Scientist: Which surface of this bacterial acetyltransferase does our 73-residue minibinder cover?

The target sequence is: MEKFTIEAVKSLTRKELDELCDVLVDCVEGGASVSFMLPIERRTAVEFWTGVVAGAADGKRVLLIAKDEAGCIGTVQILLDQPENQPHRGDLAKMLVHRRARGRGVGAALLRHAEAAALRAGKSLLVLDTANPAAERLYERGGWIACGLIPNYALMPDGPLCATRLYYKQLAPPGHALSTQDS

The starting binder is: GKKEILDIARVFMRTFFPSPQEMIDAFKDLVYEAKQAGVEEKLIKQLEEIYESLKKNVKEGKKMLKKFLKENQ

Folding the sequences together gives this model.
């Protein structure tokens, strides 16, 4: 099996930026409903990742990338910046795995690393939604709890409406403002 | 690295898996990731022992994991 690594990043090299654009375009062209419509322009992907990495540099999110010898193969984000009455919550967003890396456990590894990173960032609750049946199975196998279905939530990249399923996972007992002294 | 592996193990300890098999498979993947990350051999060996224990007796395997996590902060 080909090796891959997962890393939290606060900056992207030009090569990494280009490869994440390839990942996004690949997923959208493959039908992923991740806020983008077909046709997806390269400049749209560049603008998106530029904004994402700026948010990571500002501490508003965690950006994880999965890489093998050929480059970036997947990614996921944790949105840390939440309303003031929800400091313990993070959102998992934009789980993307390039088709060349499907079936290698990349999604499960990204999920485990995202959960660990969220815990390290002081989050005790994660929330996500997905329109993708394969992602639903991934989250459920990882102990996430389905808690709702919203029909007609978003467009598929080619136009039809799709539903989304809401999930949550409790990473720890609620621990708003935990410090090293509280353990 | 080691830090990430330990944090994944901490989340694992608190995860309610839908079945014992899903839990065992998740821990197997953690051991594999530790090997690929090149963490110290002693750590990998401890994780492998916990994995073997989880397969035989989930309760004992989790006890071993809890002790392991305490010993590694």
């Amino acid at each position: 099996m080909e090796k891959f690594t997962i890393e939290a990043v606060k900056s992207l090299t030009r090569k990494e930026l280009d490869e994440l654009c390839d990942v996004l375009v690949d997923c959208v062209e493959g039908g992923a409903s991740v806020s983008f419509m077909l046709p997806i322009e390269r400049r749209t992907a560049v603008e998106f990742w530029t904004g994402v990495v700026a948010g990571a540099a500002d501490g508003k999110r965690v950006l994880l990338i999965a890489k093998d010898e050929a480059g970036c193969i997947g990614t996921v984000q944790i949105l840390l910046d939440q309303p003031e009455n929800q400091p313990h919550r993070g959102d998992l967003a934009k789980m993307l795995v390039h088709r060349r890396a499907r079936g290698r456990g990349v999604g499960a590894a990204l999920l485990r690393h995202a959960e660990a990173a969220a815990l390290r960032a002081g989050k005790s609750l994660l929330v996500l939604d997905t329109a993708n049946p394969a992602a639903e199975r991934l989250y459920e196998r990882g102990g996430w709890i389905a808690c709702g279905l919203i029909p007609n939530y978003a467009l598929m990249p080619d136009g039809p409406l799709c539903a989304t399923r809401l999930y949550y996972k409790q990473l720890a007992p609620p621990g708003h403002a935990l410090s090293t002294q509280d353990s | 690295g080691k830090k990430e592996i330990l944090d994944i193990a901490r989340v694992f300890m608190r995860t309610f898996f839908p079945s014992p098999q899903e839990m065992i498979d998740a821990f197997k993947d953690l051991v594999y990731e530790a090997k690929q990350a090149g963490v110290e051999e002693k750590l990998i060996k401890q994780l492998e022992e916990i994995y073997e224990s989880l397969k035989k007796n989930v309760k004992e395997g989790k006890k071993m994991l809890k002790k392991f996590l305490k010993e590694n902060q």

Colleague: It covers a target helix bearing R112, H113, E115, A116, L119 and R120, a patch around R141, and a strand and loop running from K169 to P173. The binder meets them with its first two helices and the loop between. All structures and outcomes here are computed, with no measured affinities to back them.

Scientist: Let's call the best design so far the template. What does R to Y at binder position 14, in the first helix, do?

Colleague: It comes out far ahead in the prediction and becomes the template. Both side chains rest against the target's A172 and P173, but an aromatic ring plausibly suits that nonpolar loop better than a flexible, charged arginine. Binder F12 also gains contact with target R112.

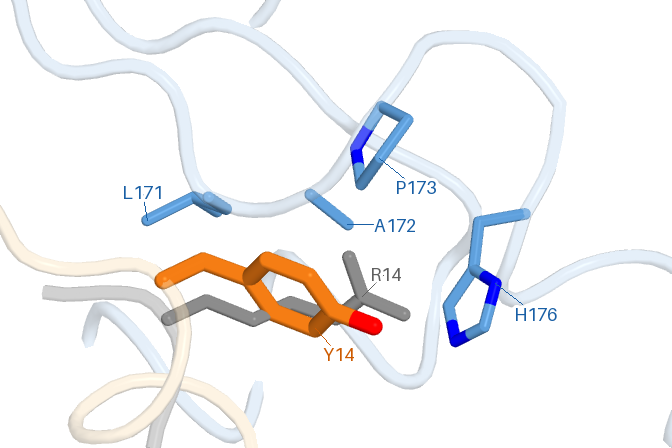
R to Y at position 14 near target L171, A172 and P173, with the old side chain gray, the new one orange and target residues blue. In every panel, a dashed line is a polar contact in that particular model; the discussion ignores those that don't recur across predictions.

Scientist: What about V to R at position 11, in the same helix?

Colleague: That is predicted to be severely damaging. The valine nestles against target E115 and L119, whereas the arginine variant cannot be placed reliably. A long, charged side chain probably doesn't fit there.

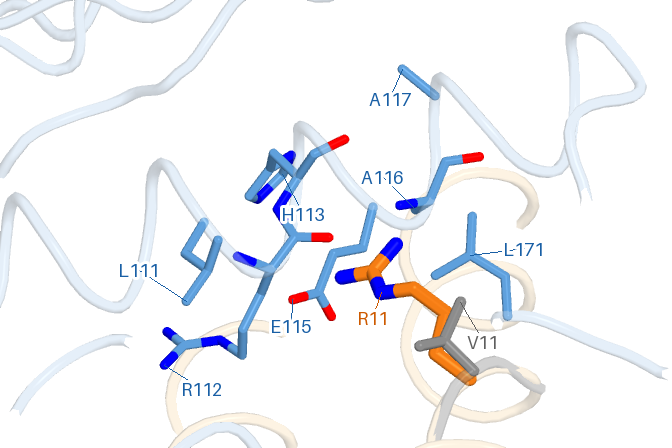
V to R at position 11, laid onto the earlier design's pose, near target E115, A116 and L171.

Scientist: And I to V at position 8 with F to A at position 12?

Colleague: The pair is expected to hurt badly. Valine keeps the isoleucine's contacts with target R112 and H113, but alanine loses the ring's contact with R112. Despite new contacts elsewhere, trimming both side chains may leave the first helix too loosely fitted.

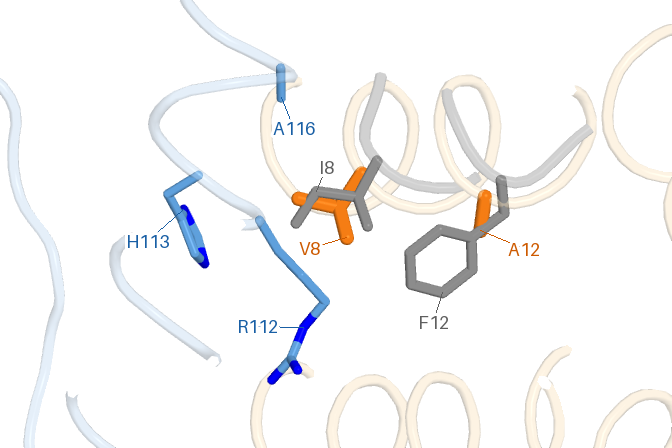
I to V at position 8 and F to A at position 12, beside target R112, H113 and A116.

Scientist: The next trial combines K to Q at position 3, E to D at position 22 and E to D at position 33. How does it fare?

Colleague: It is predicted to be advantageous, and all three changes enter the template. Glutamine still lies against target R120, presumably without lysine's charge repulsion. In the second helix, D22 adds a salt bridge to target R141, while D33 keeps the bridge to R112 but lets go of H113. Binder E4 now hydrogen-bonds to H113, and Y14 extends to target Q170 and L171. No one change can take the credit.

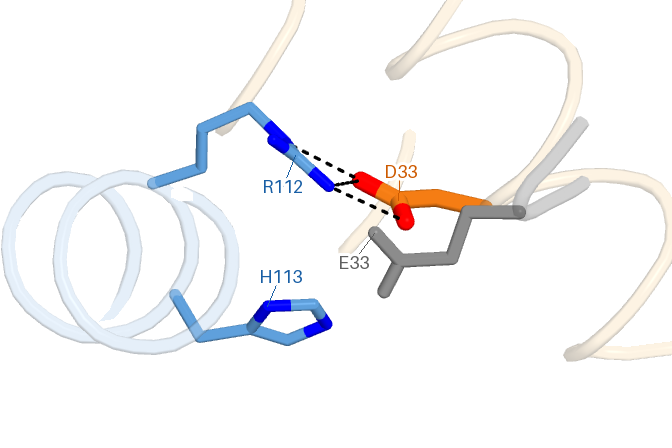
E to D at position 33, with target R112 and H113.

Scientist: What happens with T to Q at loop position 15 and D to E at position 29, in the second helix?

Colleague: They fall far behind in the prediction. T15 hydrogen-bonds to target K169 and D29 pairs with target R112, but the variant has no dependable binding arrangement. Longer side chains may overshoot either partner.

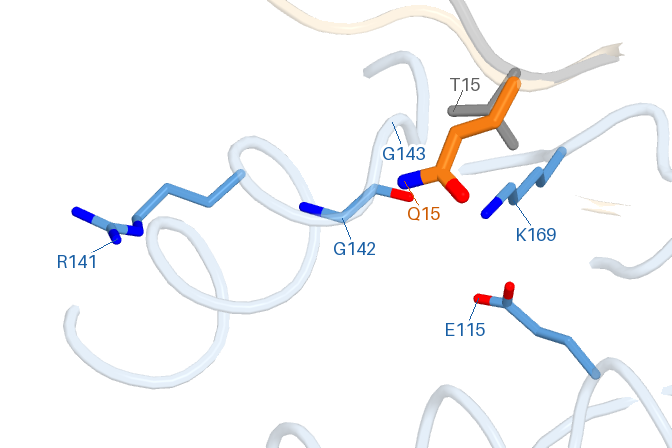
T to Q at position 15, near target E115, G142 and K169.

Scientist: And A to T at position 26, in the second helix?

Colleague: It is predicted to destabilize the complex greatly. The alanine has no consistent target contact, and the variant's placement is uncertain, so contacts don't explain this. Perhaps a branched side chain lacks room or strains the helix.

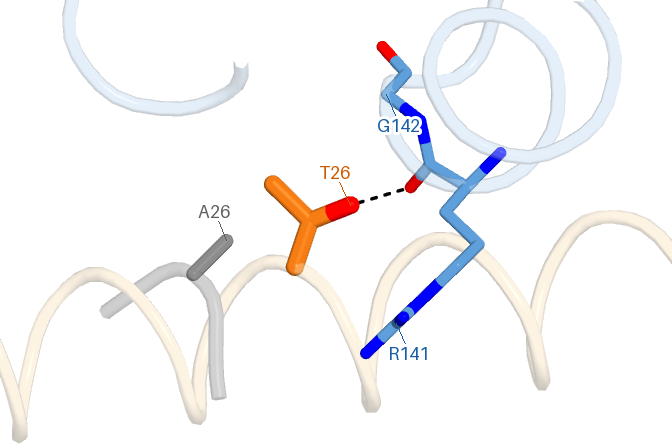
A to T at position 26, with target R141 and G142.

Scientist: How about E to Q at position 4, early in the first helix, plus D to L at position 22?

Colleague: Those are expected to hurt. Q4 still touches target H113 without the hydrogen bond, and L22 touches target R141 without the salt bridge. Binder P18 also leaves R141. Touch alone apparently doesn't replace the polar pairings.

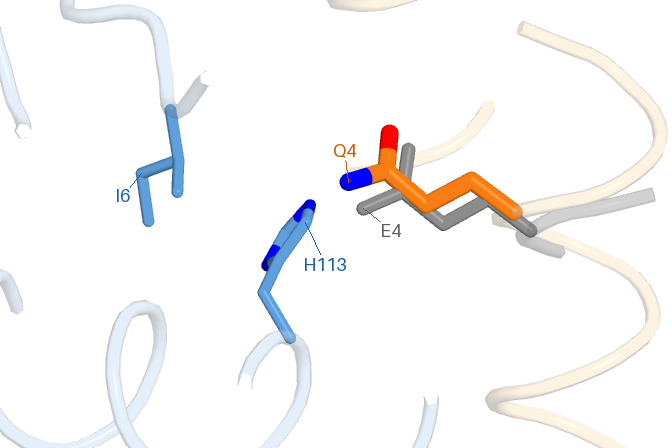
E to Q at position 4, near target I6 and H113.

Scientist: What does D to N at position 33 do alone?

Colleague: It comes out far behind in the prediction. The salt bridge to target R112 disappears, and asparagine only grazes H113. Since the two side chains are similar in size, the lost charge is the likely cause.

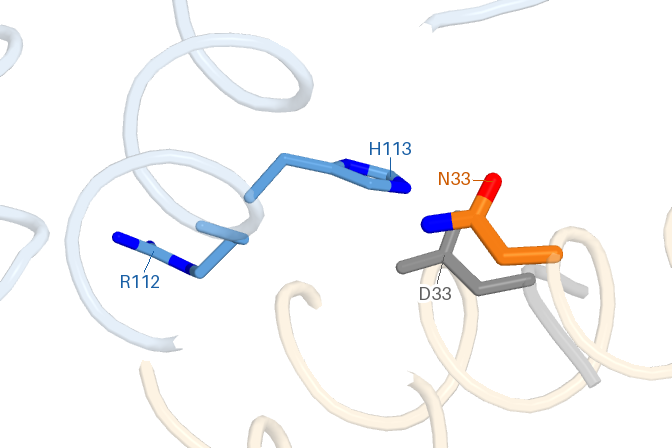
D to N at position 33, beside target R112 and H113.

Scientist: And M to S at position 13, in the first helix, with F to P at loop position 16?

Colleague: Together they are expected to help, and both join the template. The contacts don't show why: neither residue at 13 steadily meets the target, and both at 16 merely brush target G143. Proline might stiffen the loop, but its effect isn't isolated.

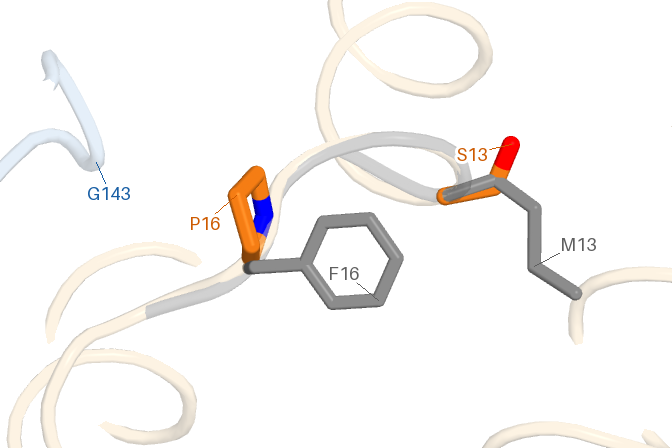
F to P at position 16 and M to S at position 13, with target G143.

Scientist: What of I to Y at position 8, with F to H at position 17 and P to S at position 18 in the loop?

Colleague: That set is predicted to be very damaging. Tyrosine keeps target R112 but loses H113, histidine gives up the phenylalanine's contact with G142, and serine trades proline's packing against R141 for a glancing touch on E140. Any of these losses could matter.

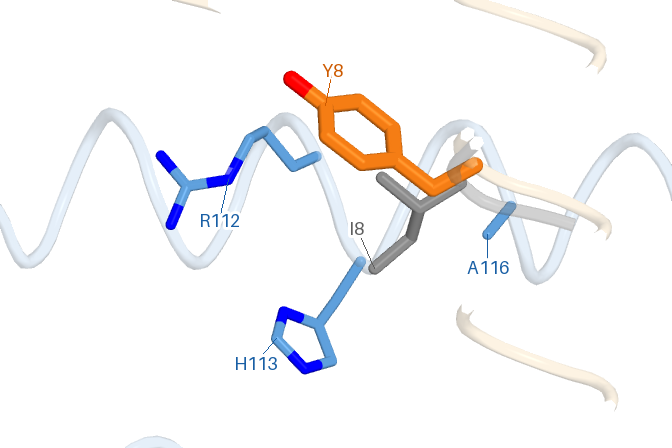
I to Y at position 8, near target R112, H113 and A116.

Scientist: How does D to I at position 29 fare?

Colleague: The prediction puts it far behind. Isoleucine settles against target A109 instead of pairing with R112, and binder D33 loses its own bridge to R112. New hydrogen bonds from binder Y32 to the backbone of target E2 and F4 don't compensate, suggesting that R112 needs acidic partners.

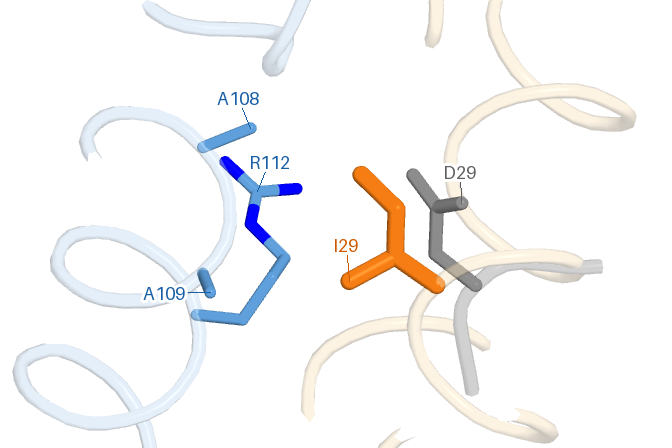
D to I at position 29, with target A108, A109 and R112.

Scientist: And V to A at position 11 with D to P at position 33?

Colleague: They are predicted to destabilize the complex severely, and no trustworthy placement emerges. Alanine probably underfills the valine's space among target E115, L119 and L171. Proline removes a charge facing R112 and may also distort the second helix.

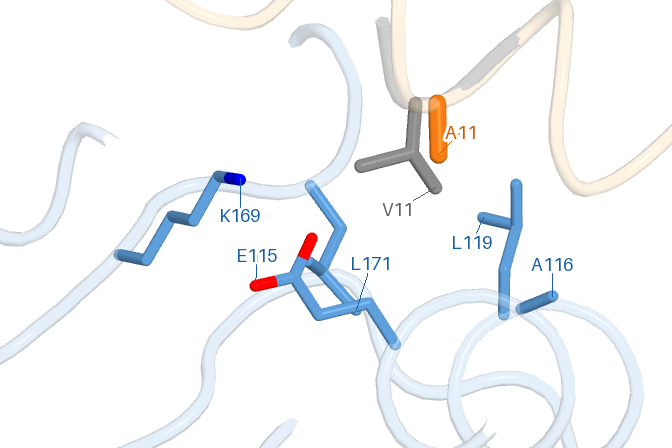
V to A at position 11, among target E115, L119 and L171.

Scientist: What about I to V at position 8, V to K at position 11 and Y to F at position 14?

Colleague: This trial is expected to hurt greatly. The original residues span the target from R112 to P173, while the variant's contacts can't be assigned with confidence. Lysine at 11 recalls the arginine there, though the other changes may contribute.

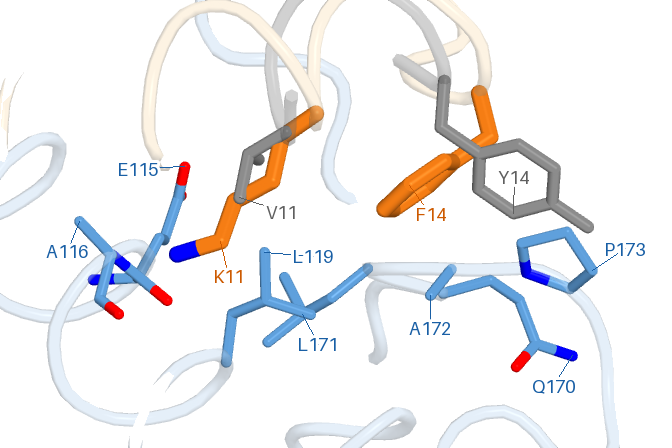
V to K at position 11 and Y to F at position 14, laid onto the earlier design's pose, near target E115, L119 and P173.

Scientist: And E to R at position 4 with F to Q at position 17?

Colleague: They come out behind in the prediction. Arginine preserves the hydrogen bond to target H113, and glutamine still meets G142, so those contacts explain little. Among other shifts, binder T15 moves its hydrogen bond from target K169 to the backbone of Q170. Added positive charge near an arginine-rich helix, or the lost ring, might be responsible.

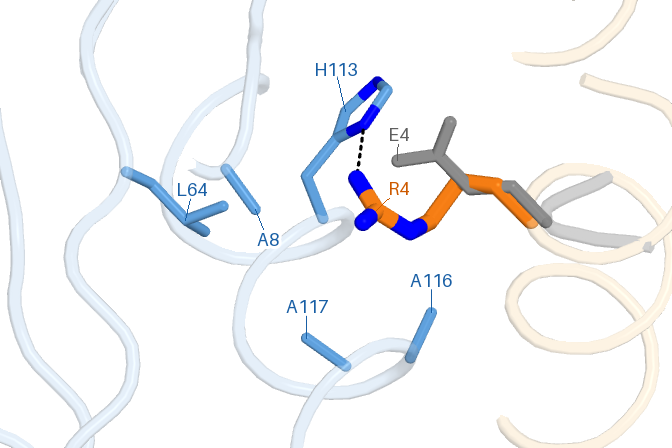
E to R at position 4, near target H113, A116 and A117.

Scientist: What does Q to E at position 36, in the second helix, do?

Colleague: It is predicted to be tolerated, with no real difference, so the template keeps glutamine. That residue skims the target's K3 and F4, whereas glutamate forms a salt bridge with that lysine. At the interface's edge, water may compete away the benefit.

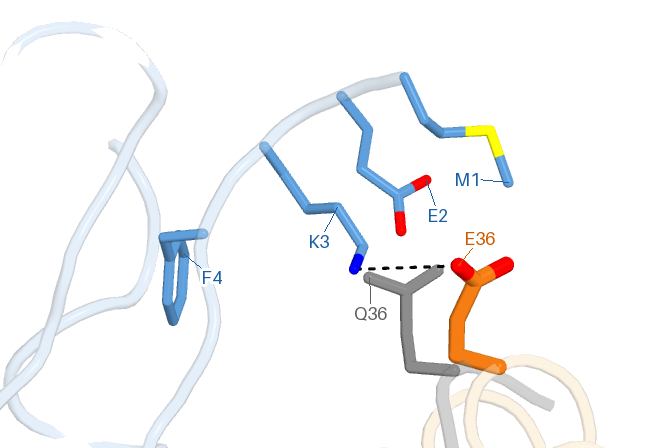
Q to E at position 36, beside target K3 and F4.

Scientist: How about I to E at position 8, Y to L at position 14 and D to K at position 29?

Colleague: Heavy damage is predicted, and the binder's position becomes uncertain. The changes put a charge where isoleucine meets target R112 and H113, remove the ring lying along Q170 to P173, and turn a partner of R112 positive. Each could plausibly contribute.

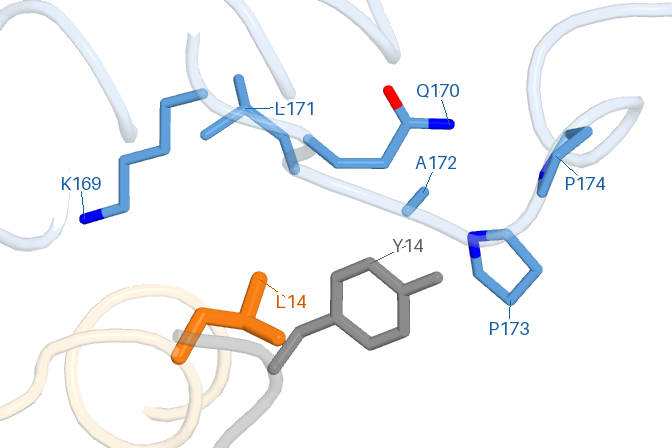
Y to L at position 14, along target K169 to P174.

Scientist: And E to I at position 4, I to Y at position 8 and D to S at position 33?

Colleague: That combination lands far behind in the prediction. Position 4 exchanges its hydrogen bond to target H113 for contact with A116, while tyrosine retains both R112 and H113. Serine loses the R112 bridge and scarcely reaches H113, echoing asparagine at 33, though the blame can't be divided.

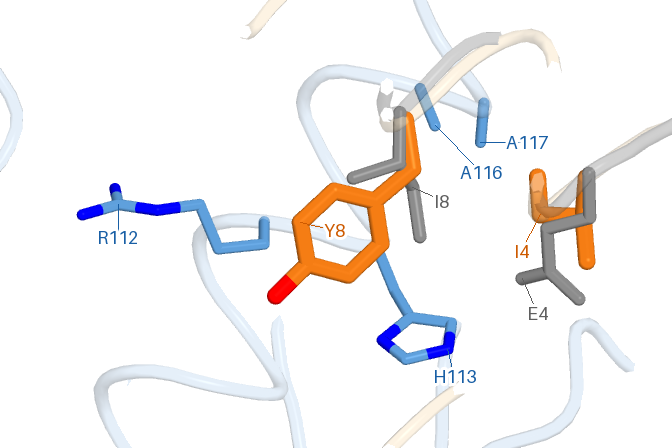
I to Y at position 8 and E to I at position 4, with target R112, H113 and A116.

Scientist: What about P to E at both loop positions 16 and 18?

Colleague: They come out about level in the prediction, and the template stays. Position 16 still only brushes target G143, while 18 leaves R141 and sits near the like-charged E140. The contacts don't explain why this costs so little.

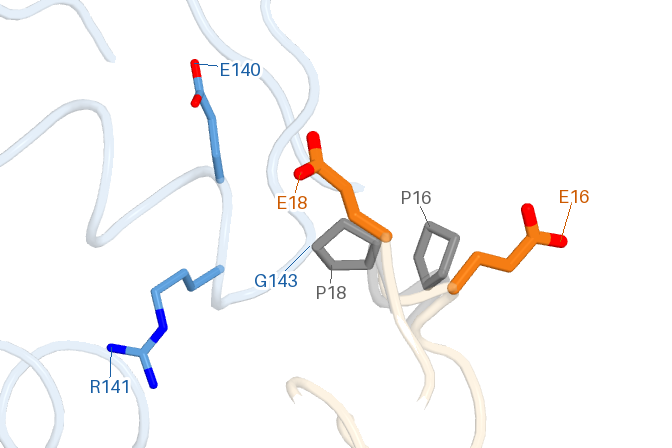
P to E at positions 16 and 18, near target E140, R141 and G143.

Scientist: Which design is best overall?

Colleague: The one carrying Q3, S13, Y14, P16, D22 and D33. It comes out far ahead of the start in the prediction, with a confidently modelled interface.

Its sequence is: GKQEILDIARVFSYTPFPSPQDMIDAFKDLVYDAKQAGVEEKLIKQLEEIYESLKKNVKEGKKMLKKFLKENQ

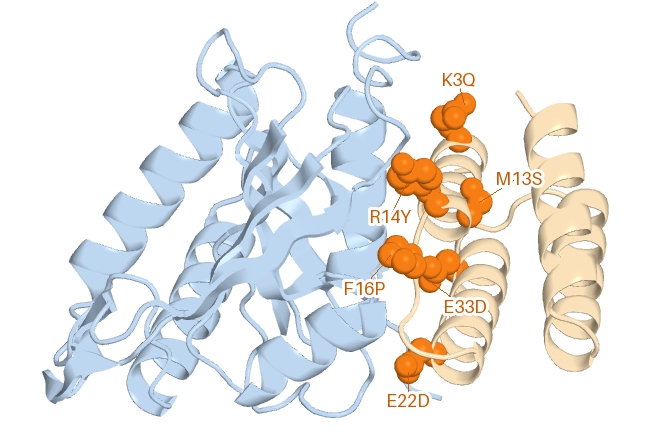
The whole final complex, with the target pale blue, the binder pale orange and side chains that differ from the start as orange spheres.

Scientist: So what does this target want from a binder?

Colleague: The predictions favor a first helix with closely fitted, uncharged side chains: isoleucine at 8 against target R112 and H113, valine at 11 among E115, L119 and L171, and tyrosine at 14 along Q170 to P173. On the second helix, they favor aspartates at 29 and 33, both paired with target R112. Single changes support 11, 14, 29 and 33, while the case for 8 rests on combinations.

Around that core, the best model has hydrogen bonds from binder E4 to target H113 and binder T15 to target K169, plus a salt bridge from binder D7 to target R120. Binder F17 and D22 rest against target G142 and R141, respectively. Positions 16, 18 and 36 appear more forgiving, since they accept glutamate. The predictions argue against a long, positive side chain at 11, threonine in place of the small alanine at 26, and removing either negative charge that faces target R112.